# Fitting a nanobody to a DUF6908 domain

A leucine on one strand of the target, a DUF6908 domain-containing protein from Halobacteria, lay where the starting nanobody's framework and its CDR1 and CDR2 loops converged. Around it spread a mixed surface of hydrophobic, polar and charged side chains.

Target sequence: MEAIKEILASLGIESIEEMTVNESYTIEVYGYEDLTIEKIGPSRVSVAHHYVQRGDLMSDPEIVFHIDNGEWRPVRYTQHPGIHQHNPAGVDVEDFVTQWCENIREQGFVDAAKEMSEGC

Starting nanobody: QVQLVESGGGLVQAGGSLRLSCAASGSIGSMKYMGWYRQAPGKERELVAAILSSGRALYADSVKGRFTISRDNAKNTVYLQMNSLKPEDTAVYYCNFESYEFYGDYVDSDTYWGKGTPVTVSS

The predicted pose of the binder on its target:
């Protein structure tokens, strides 16, 4: 979650209330699938990698978060092939989310977002 | 409910071009993606191209460099420009739309399909 908040902050977004529905940001890092952060509804943000494999659109992963007072609760998790979980009270993927945020930082997505804002 | 209306299919010679259109109407909510699948006789339906709500376009390997997907957000319409068409591209092309649906804190997705528009590429 912290890496995603850092990405948004470098793009000038300090809270998701500043985004309109369907506003999105795609961060590109060579060697990795693009990362997309999108406001999909009130208090809902999707964070995802998408790709095409064997004639299908794939997510690896997509996580939908419900955000309440800056707290990001994962409520829907999709990782193709074959993994899909959803629960309004929250899905139990905290360890994965922690590792994924570290990977996002280590893979250079936070630094790439900073370069996007500087290149404007 | 979302309704999808395809147009632009037809008969074309190999090497030619066609432009498909798909207009979405009705209760259009939070779009996840719009795109095109195709199905040739005796084959499985396969993704051709998709455009995500972010504007990112994804393509099947078989069409990269020849097909271009684009979107007109104001009209909720997606286009598929098909260039350098080959007989292997002959299929029924289906528009596909997926949206997010919200129940309080619960979020799910619904999938919609058009009726299909046939494309025939003659040699």
């Amino acid at each position: 979650m912290e890496a995603i908040k850092e990405i948004l902050a470098s793009l000038g977004i300090e809270s998701i209330e500043e985004m309109t529905v369907n506003e999105s940001y795609t961060i590109e890092v060579y060697g990795y699938e693009d990362l997309t952060i999108e406001k999909i509804g009130p208090s809902r943000v999707s964070v995802a990698h998408h790709y095409v494999q064997r004639g299908d659109l794939m997510s690896d992963p997509e996580i939908v978060f419900h955000i309440d007072n800056g707290e990001w609760r994962p409520v829907r998790y999709t990782q193709h092939p074959g993994i899909h979980q959803h629960n309004p009270a929250g899905v139990d993927v905290e360890d994965f989310v922690t590792q994924w945020c570290e990977n996002i930082r280590e893979q250079g997505f936070v630094d790439a977002a900073k370069e996007m804002s500087e290149g404007c | 409910q979302v309704q999808l209306v395809e147009s632009g299919g037809g008969l074309v010679q190999a090497g030619g071009s066609l432009r498909l259109s798909c207009a979405a109407s009705g209760s259009i909510g939070s779009m996840k993606y719009m795109g095109w699948y195709r199905q040739a006789p005796g084959k499985e339906r396969e993704l051709v191209a998709a455009i995500l709500s972010s504007g990112r376009a994804l393509y099947a390997d078989s069409v990269k460099g020849r097909f271009t997907i684009s979107r007109d957000n104001a009209k909720n319409t997606v286009y598929l420009q098909m260039n350098s068409l080959k007989p292997e591209d002959t299929a029924v092309y289906y528009c596909n739309f997926e949206s997010y649906e919200f129940y309080g804190d619960y979020v799910d997705s619904d999938t919609y399909w058009g009726k299909g528009t046939p494309v025939t590429v003659s040699s």

All structures were computed, and changes in binding were judged by a prediction model's interface score, with nothing measured at the bench. Residues are numbered sequentially along each chain, without an antibody numbering scheme. Each round made substitutions in the working design, the best nanobody so far, and was compared with it.

## The three binding loops

The first round, R56Q, replaced a CDR2 arginine that formed salt bridges with target Glu33 and Asp34 and a hydrogen bond to the His50 backbone. The score was essentially unchanged, and the substitution was not kept. Gln56 only grazed the target, suggesting that those bonds contributed little net benefit.

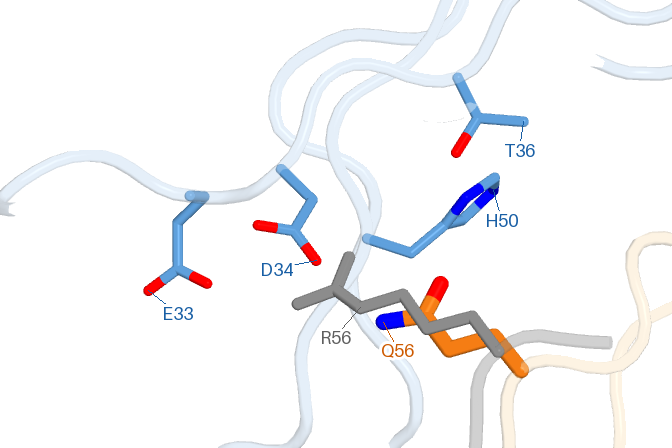
R56Q beside target Glu33, Asp34, Thr36 and His50, with the old side chain gray, the new one orange and target residues blue. Throughout, dashed lines are the polar contacts of just the one model drawn; the text follows the consensus of the predictions, so the two can differ.

M31L changed a CDR1 methionine that brushed target Asn22 and Glu38. The variant scored about level and was set aside. Its pose was too uncertain to explain why.

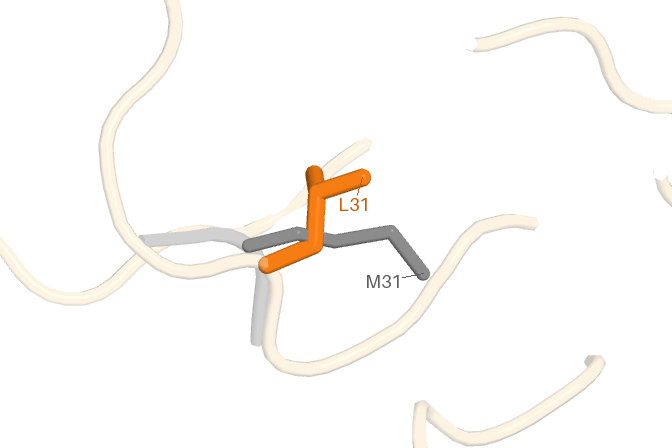
M31L, with no target residue near enough to draw.

In CDR3, G104N added a side chain where glycine had barely reached target Arg44. Again the score hardly moved, and glycine stayed. The asparagine was just as peripheral.

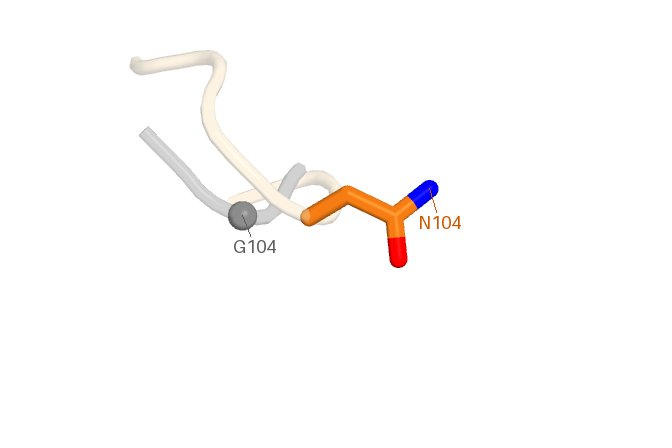
G104N, with no target residue within drawing range.

F102D/V107D put acids at two hydrophobic CDR3 positions. Phe102 had rested on target Ile40, Gly41 and Arg44, and Val107 on Val64 and Arg76. The pair was inferior by the score, and no reliable pose emerged. Despite the nearby arginines, carboxylates probably made poor replacements for nonpolar packing, though either substitution could have been responsible.

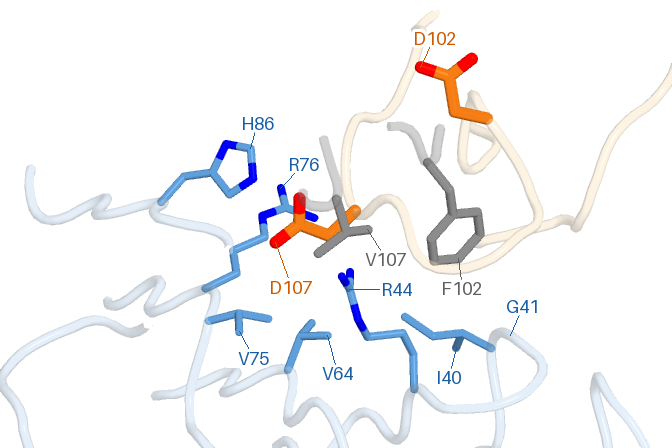
F102D/V107D among target Ile40, Gly41, Arg44, Val64 and Arg76.

## CDR2 and the surface around target Asp34 and Leu57

L58Y enlarged a CDR2 leucine that lay against target His50, Tyr51 and Val52. By the score it was far superior, and it became the working design. Tyr58 packed on target Asp34, Val52 and Leu57 and hydrogen-bonded to Asp34. Tyrosine likely suited this spot because its ring could cover hydrophobic side chains while its hydroxyl reached an acid. The fit also shifted elsewhere: binder Ser30 gained packing on Ile40, Met31 a backbone hydrogen bond to Asn22, and Leu52 packing on Thr36, while Arg56 lost its bond to His50.

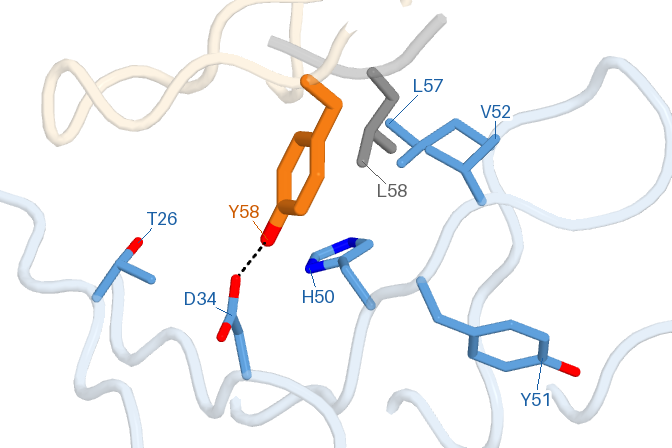
L58Y with target Asp34, His50, Tyr51, Val52 and Leu57.

Next came K32Y/Y58V/D108W. Besides shrinking Tyr58, it removed the salt bridges from binder Lys32 to target Glu62 and from binder Asp108 to target Arg76. This variant proved far inferior by the score and could not be placed with confidence. Lost charge pairs, lost ring packing or added bulk might each have contributed.

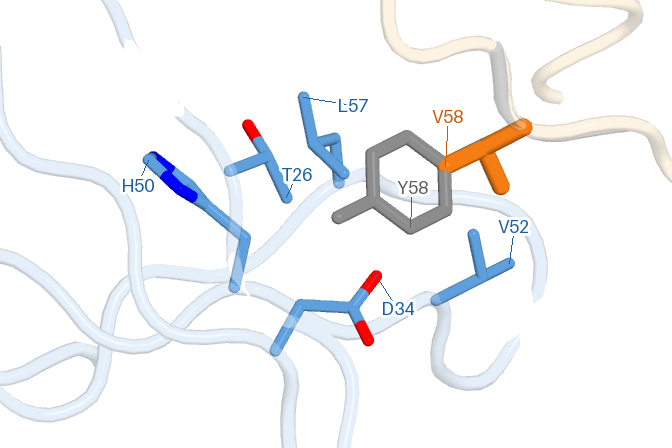
Y58V laid onto the earlier design's pose, near target Asp34, Val52 and Leu57.

Y33T/D108N altered a CDR1 tyrosine that leaned on target Leu57, along with the aspartate paired with Arg76. The score was comparable, so the working design stood. Thr33 scarcely met Leu57, Asn108 had no steady partner, and binder Val107 and Ser109 lost contacts with Val64 and Arg76, respectively. Neither original side chain appeared essential.

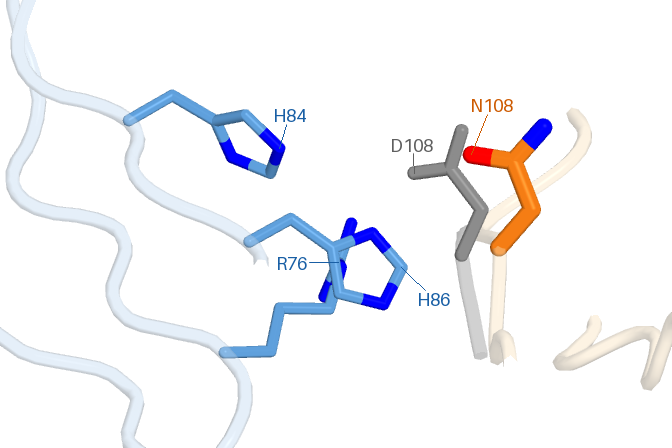
D108N near target Arg76, His84 and His86.

R56Q/S109D revisited Arg56, which now packed on target Thr26 and Glu28 and formed salt bridges with Glu28 and Asp34. It also changed Ser109, a CDR3 hydrogen-bond partner of Arg76. The combination was superior by the score, and both substitutions were carried forward. Gln56 kept the Thr26 packing and hydrogen-bonded to Glu28. Asp109 took over the Arg76 salt bridge from Asp108, despite lying near the like charge of target Glu62. A better-placed charge pair may explain the gain, but the earlier neutral R56Q result came from a different background and did not isolate Asp109.

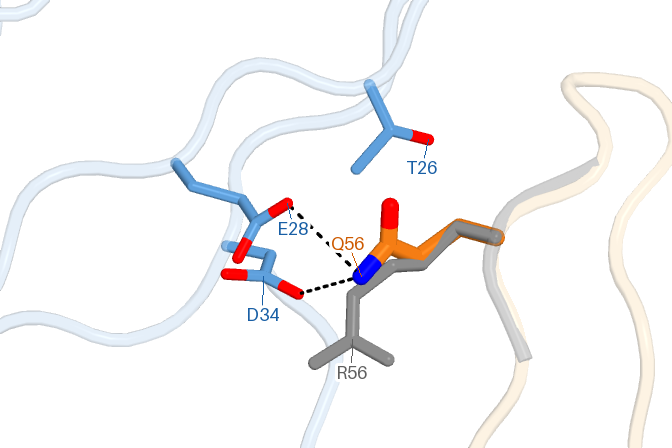
R56Q against target Thr26, Glu28 and Asp34.

S54T added one methyl group to a CDR2 serine that packed on target Ser24 and Tyr25 and hydrogen-bonded to Thr26. Small as the change was, the score rated it far inferior. Thr54 kept those contacts, and binder Ser53 gained a bond to Ser24, but Gln56 lost its bond to Glu28 and Tyr58 its packing on Asp34. The branched side chain may have nudged the loop out of position.

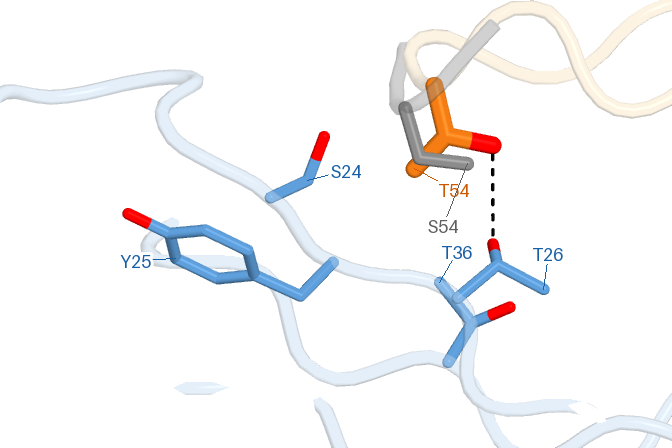
S54T beside target Ser24, Tyr25, Thr26 and Thr36.

## Contacts from target Ile40 to Leu57

S30T/Y58R/Y100T reached into every binding loop. Ser30 had hydrogen-bonded to target Asn22 and the Ile40 backbone, and Tyr58 had bridged Asp34 and the hydrophobic patch. Tyr100 had packed on Ile40 and Glu62 and hydrogen-bonded to Ser46 and Glu62. The result was far inferior by the score, with no trustworthy pose. Losing both tyrosines was a plausible cause, although the three effects could not be separated.

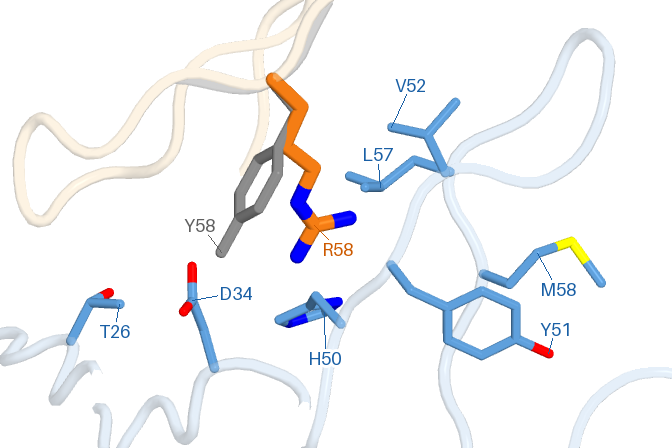
Y58R placed on the earlier design's pose, with target Asp34, His50, Val52 and Leu57.

Y33G/Y58F/F102L trimmed the rings that touched target Leu57 (Tyr33), Asp34 and its hydrophobic neighbors (Tyr58), and Ile40, Gly41 and Arg44 (Phe102). The score placed it far below the working design. Gly33 made no lasting contact, Leu102 missed Ile40, and Phe58 packed on His50, Tyr51, Val52 and Leu57 without bonding to Asp34. Binder Ser54 also lost its packing. These losses were consistent with a role for the Tyr58 hydroxyl but did not prove one.

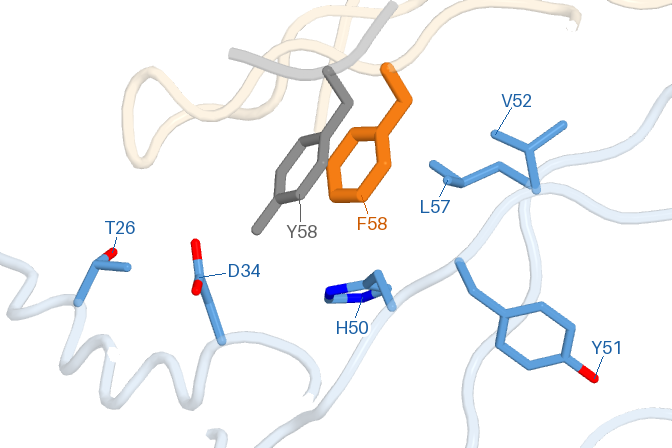
Y58F near target Asp34, His50, Tyr51, Val52 and Leu57.

Within CDR1, S30V/K32W replaced the serine bonded to target Asn22 and Ile40 and the lysine paired with Glu62. This too was far inferior by the score, and its binding mode was unresolved. Valine has no hydroxyl and tryptophan no charge, so the loop had probably lost useful polar anchoring.

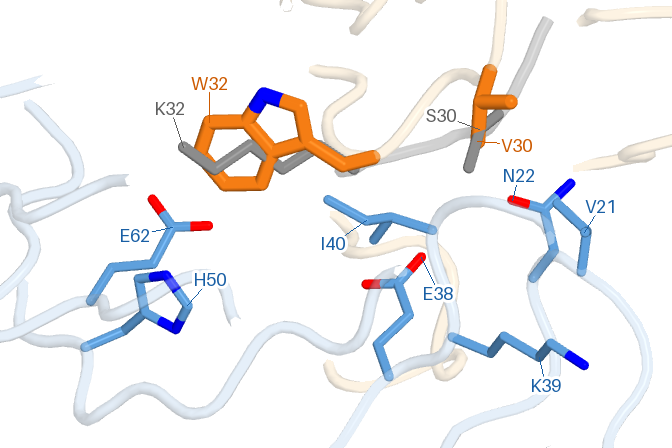
S30V/K32W with target Asn22, Glu38, Ile40 and Glu62.

In Y33H/S53A/D105N, the outgoing Tyr33 had packed on target Leu57, Ser53 had hydrogen-bonded to Glu38, and Asp105 had packed on Pro88. The score ranked the trio superior, and all three entered the working design. His33 and Asn105 preserved the packing, while Ala53 only skimmed Asn22, Ser24 and Glu38. With no new interaction evident, the contacts did not explain the gain.

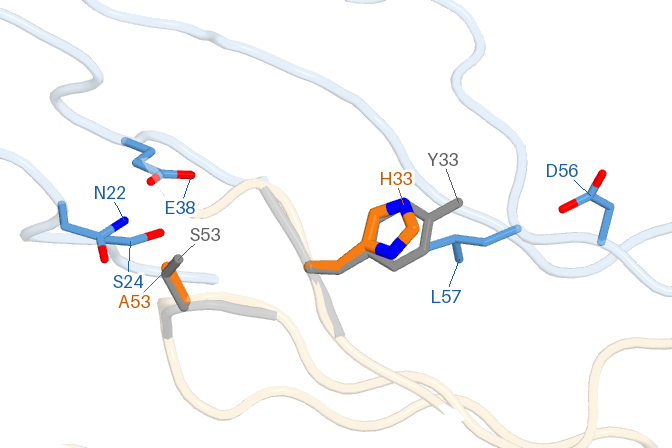
Y33H and S53A near target Asn22, Ser24, Glu38, Asp56 and Leu57.

## Side-chain size around the interface

S54V returned to the serine lying against target Ser24 and Tyr25 and bonded to Thr26. Valine was far inferior by the score. It retained the packing and made a backbone hydrogen bond to Ser24, but the Thr26 bond vanished, and distant Tyr100 lost its Ser46 bond and Glu62 packing. Because threonine had kept the Thr26 bond and also fared badly, the likelier common cause was branching at the beta carbon, next to the backbone.

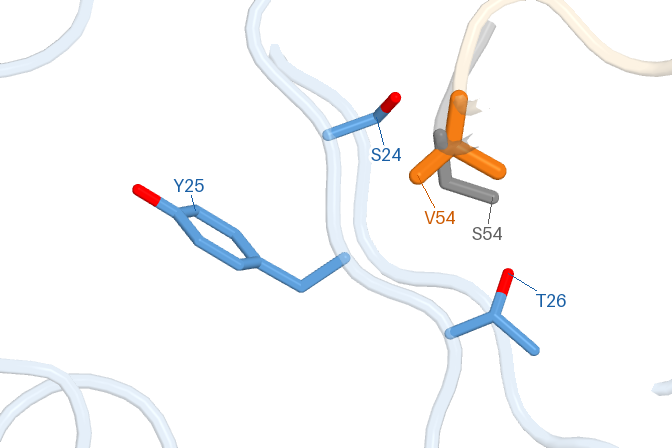
S54V against target Ser24, Tyr25 and Thr26.

L52R/Y58S changed the CDR2 leucine resting on target Thr36 and His50 and the tyrosine spanning Asp34, Val52 and Leu57. The score found the pair far inferior, and the model settled on no dependable pose. Serine was presumably too short to replace the ring, and arginine may have fitted the leucine's niche poorly.

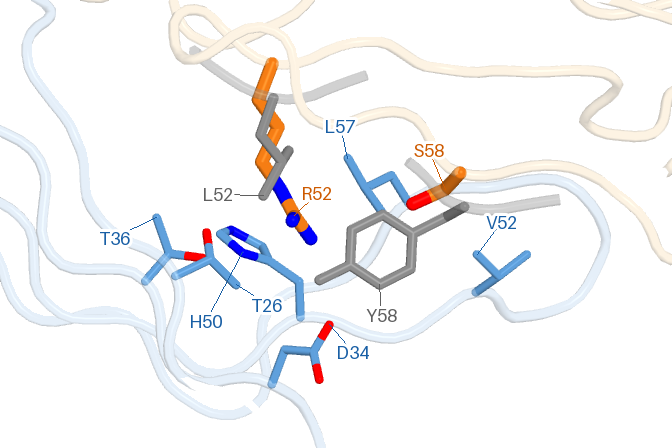
L52R/Y58S among target Asp34, Thr36, His50, Val52 and Leu57.

G29L/A50Q/D108G involved residues at the margins: Gly29 near target Asn22, Ala50 near Leu57, and Asp108 near Arg76 and His86. Together the substitutions were far inferior by the score. Gln50 now packed on Leu57, while the binder's framework Leu47 lost that contact. Leu29 found no steady partner, and Gly108 hardly met Arg76. Crowding at Leu57 or altered loop flexibility could have been the cause.

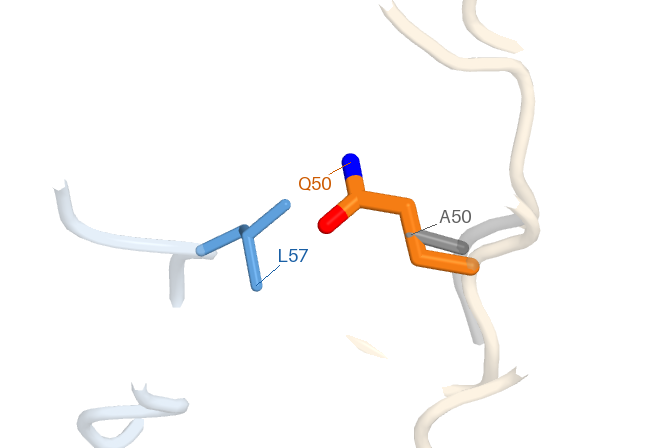
A50Q next to target Leu57.

M31I/D109S exchanged the methionine whose backbone bonded to target Asn22 and the aspartate paired with Arg76. The variant was inferior by the score. Ile31 kept the backbone bond, Ser109 hydrogen-bonded to Arg76, and Asp108 resumed its salt bridge. Binder Ser30 traded its Ile40 backbone bond for one to Asn22. The result fitted a preference for Asp109, though Ile31 may have shared the blame.

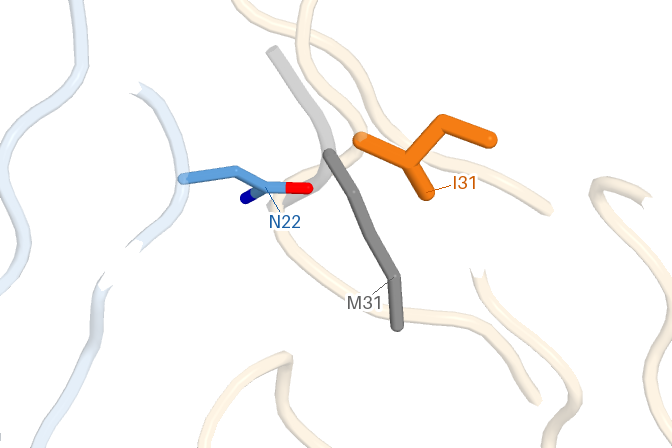
M31I beside target Asn22.

Y100A removed the CDR3 ring that packed on target Ile40 and Glu62 and hydrogen-bonded to Ser46 and Glu62. On its own, this substitution was far inferior by the score. Ala100 retained only the Ile40 contact, so the ring's reach and its hydroxyl bonds were probably what mattered.

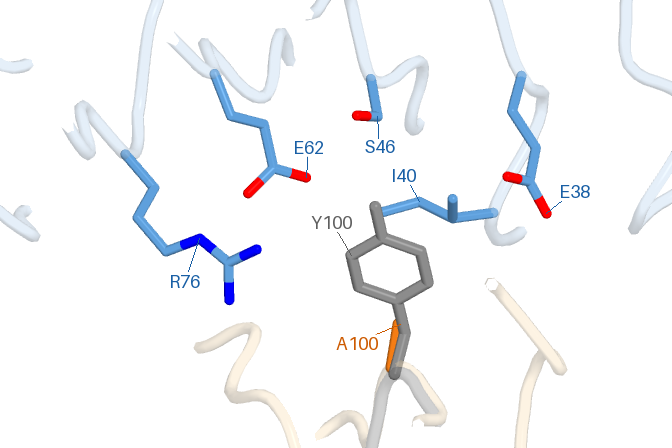
Y100A with target Glu38, Ile40, Ser46, Glu62 and Arg76.

## The assembled interface

The best design carried Y33H/S53A/R56Q/L58Y/D105N/S109D. It was far superior to the starting nanobody by the score, and its interface was predicted with confidence.

Final nanobody: QVQLVESGGGLVQAGGSLRLSCAASGSIGSMKHMGWYRQAPGKERELVAAILASGQAYYADSVKGRFTISRDNAKNTVYLQMNSLKPEDTAVYYCNFESYEFYGNYVDDDTYWGKGTPVTVSS

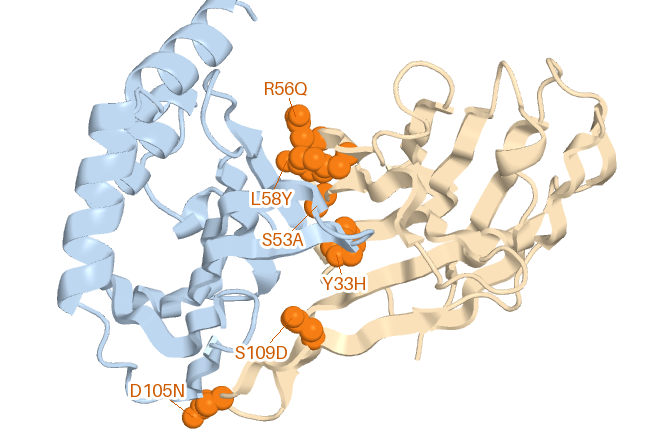
The final complex, with the target pale blue, the binder pale orange and side chains that differ from the start as orange spheres.

The predictions favored tyrosines where hydrophobic surface adjoined an acid: binder position 58 over target Val52, Leu57 and Asp34, and position 100 over Ile40, Ser46 and Glu62. They also favored a small, unbranched serine at binder position 54, against target Ser24, Tyr25 and Thr26. Single substitutions supported each of these preferences.

With less certainty, since the evidence came from combinations, they favored binder Asp109 opposite target Arg76, Lys32 opposite Glu62, Ser30 beside Ile40, and nonpolar packing from positions 52, 102 and 107. Framework Tyr37 and Leu47, never varied, covered target Asp56 and its neighbors, while binder positions 33 and 56 tolerated some change. The predictions argued against branching at position 54, shrinking either key tyrosine, and putting charges in place of hydrophobic contacts.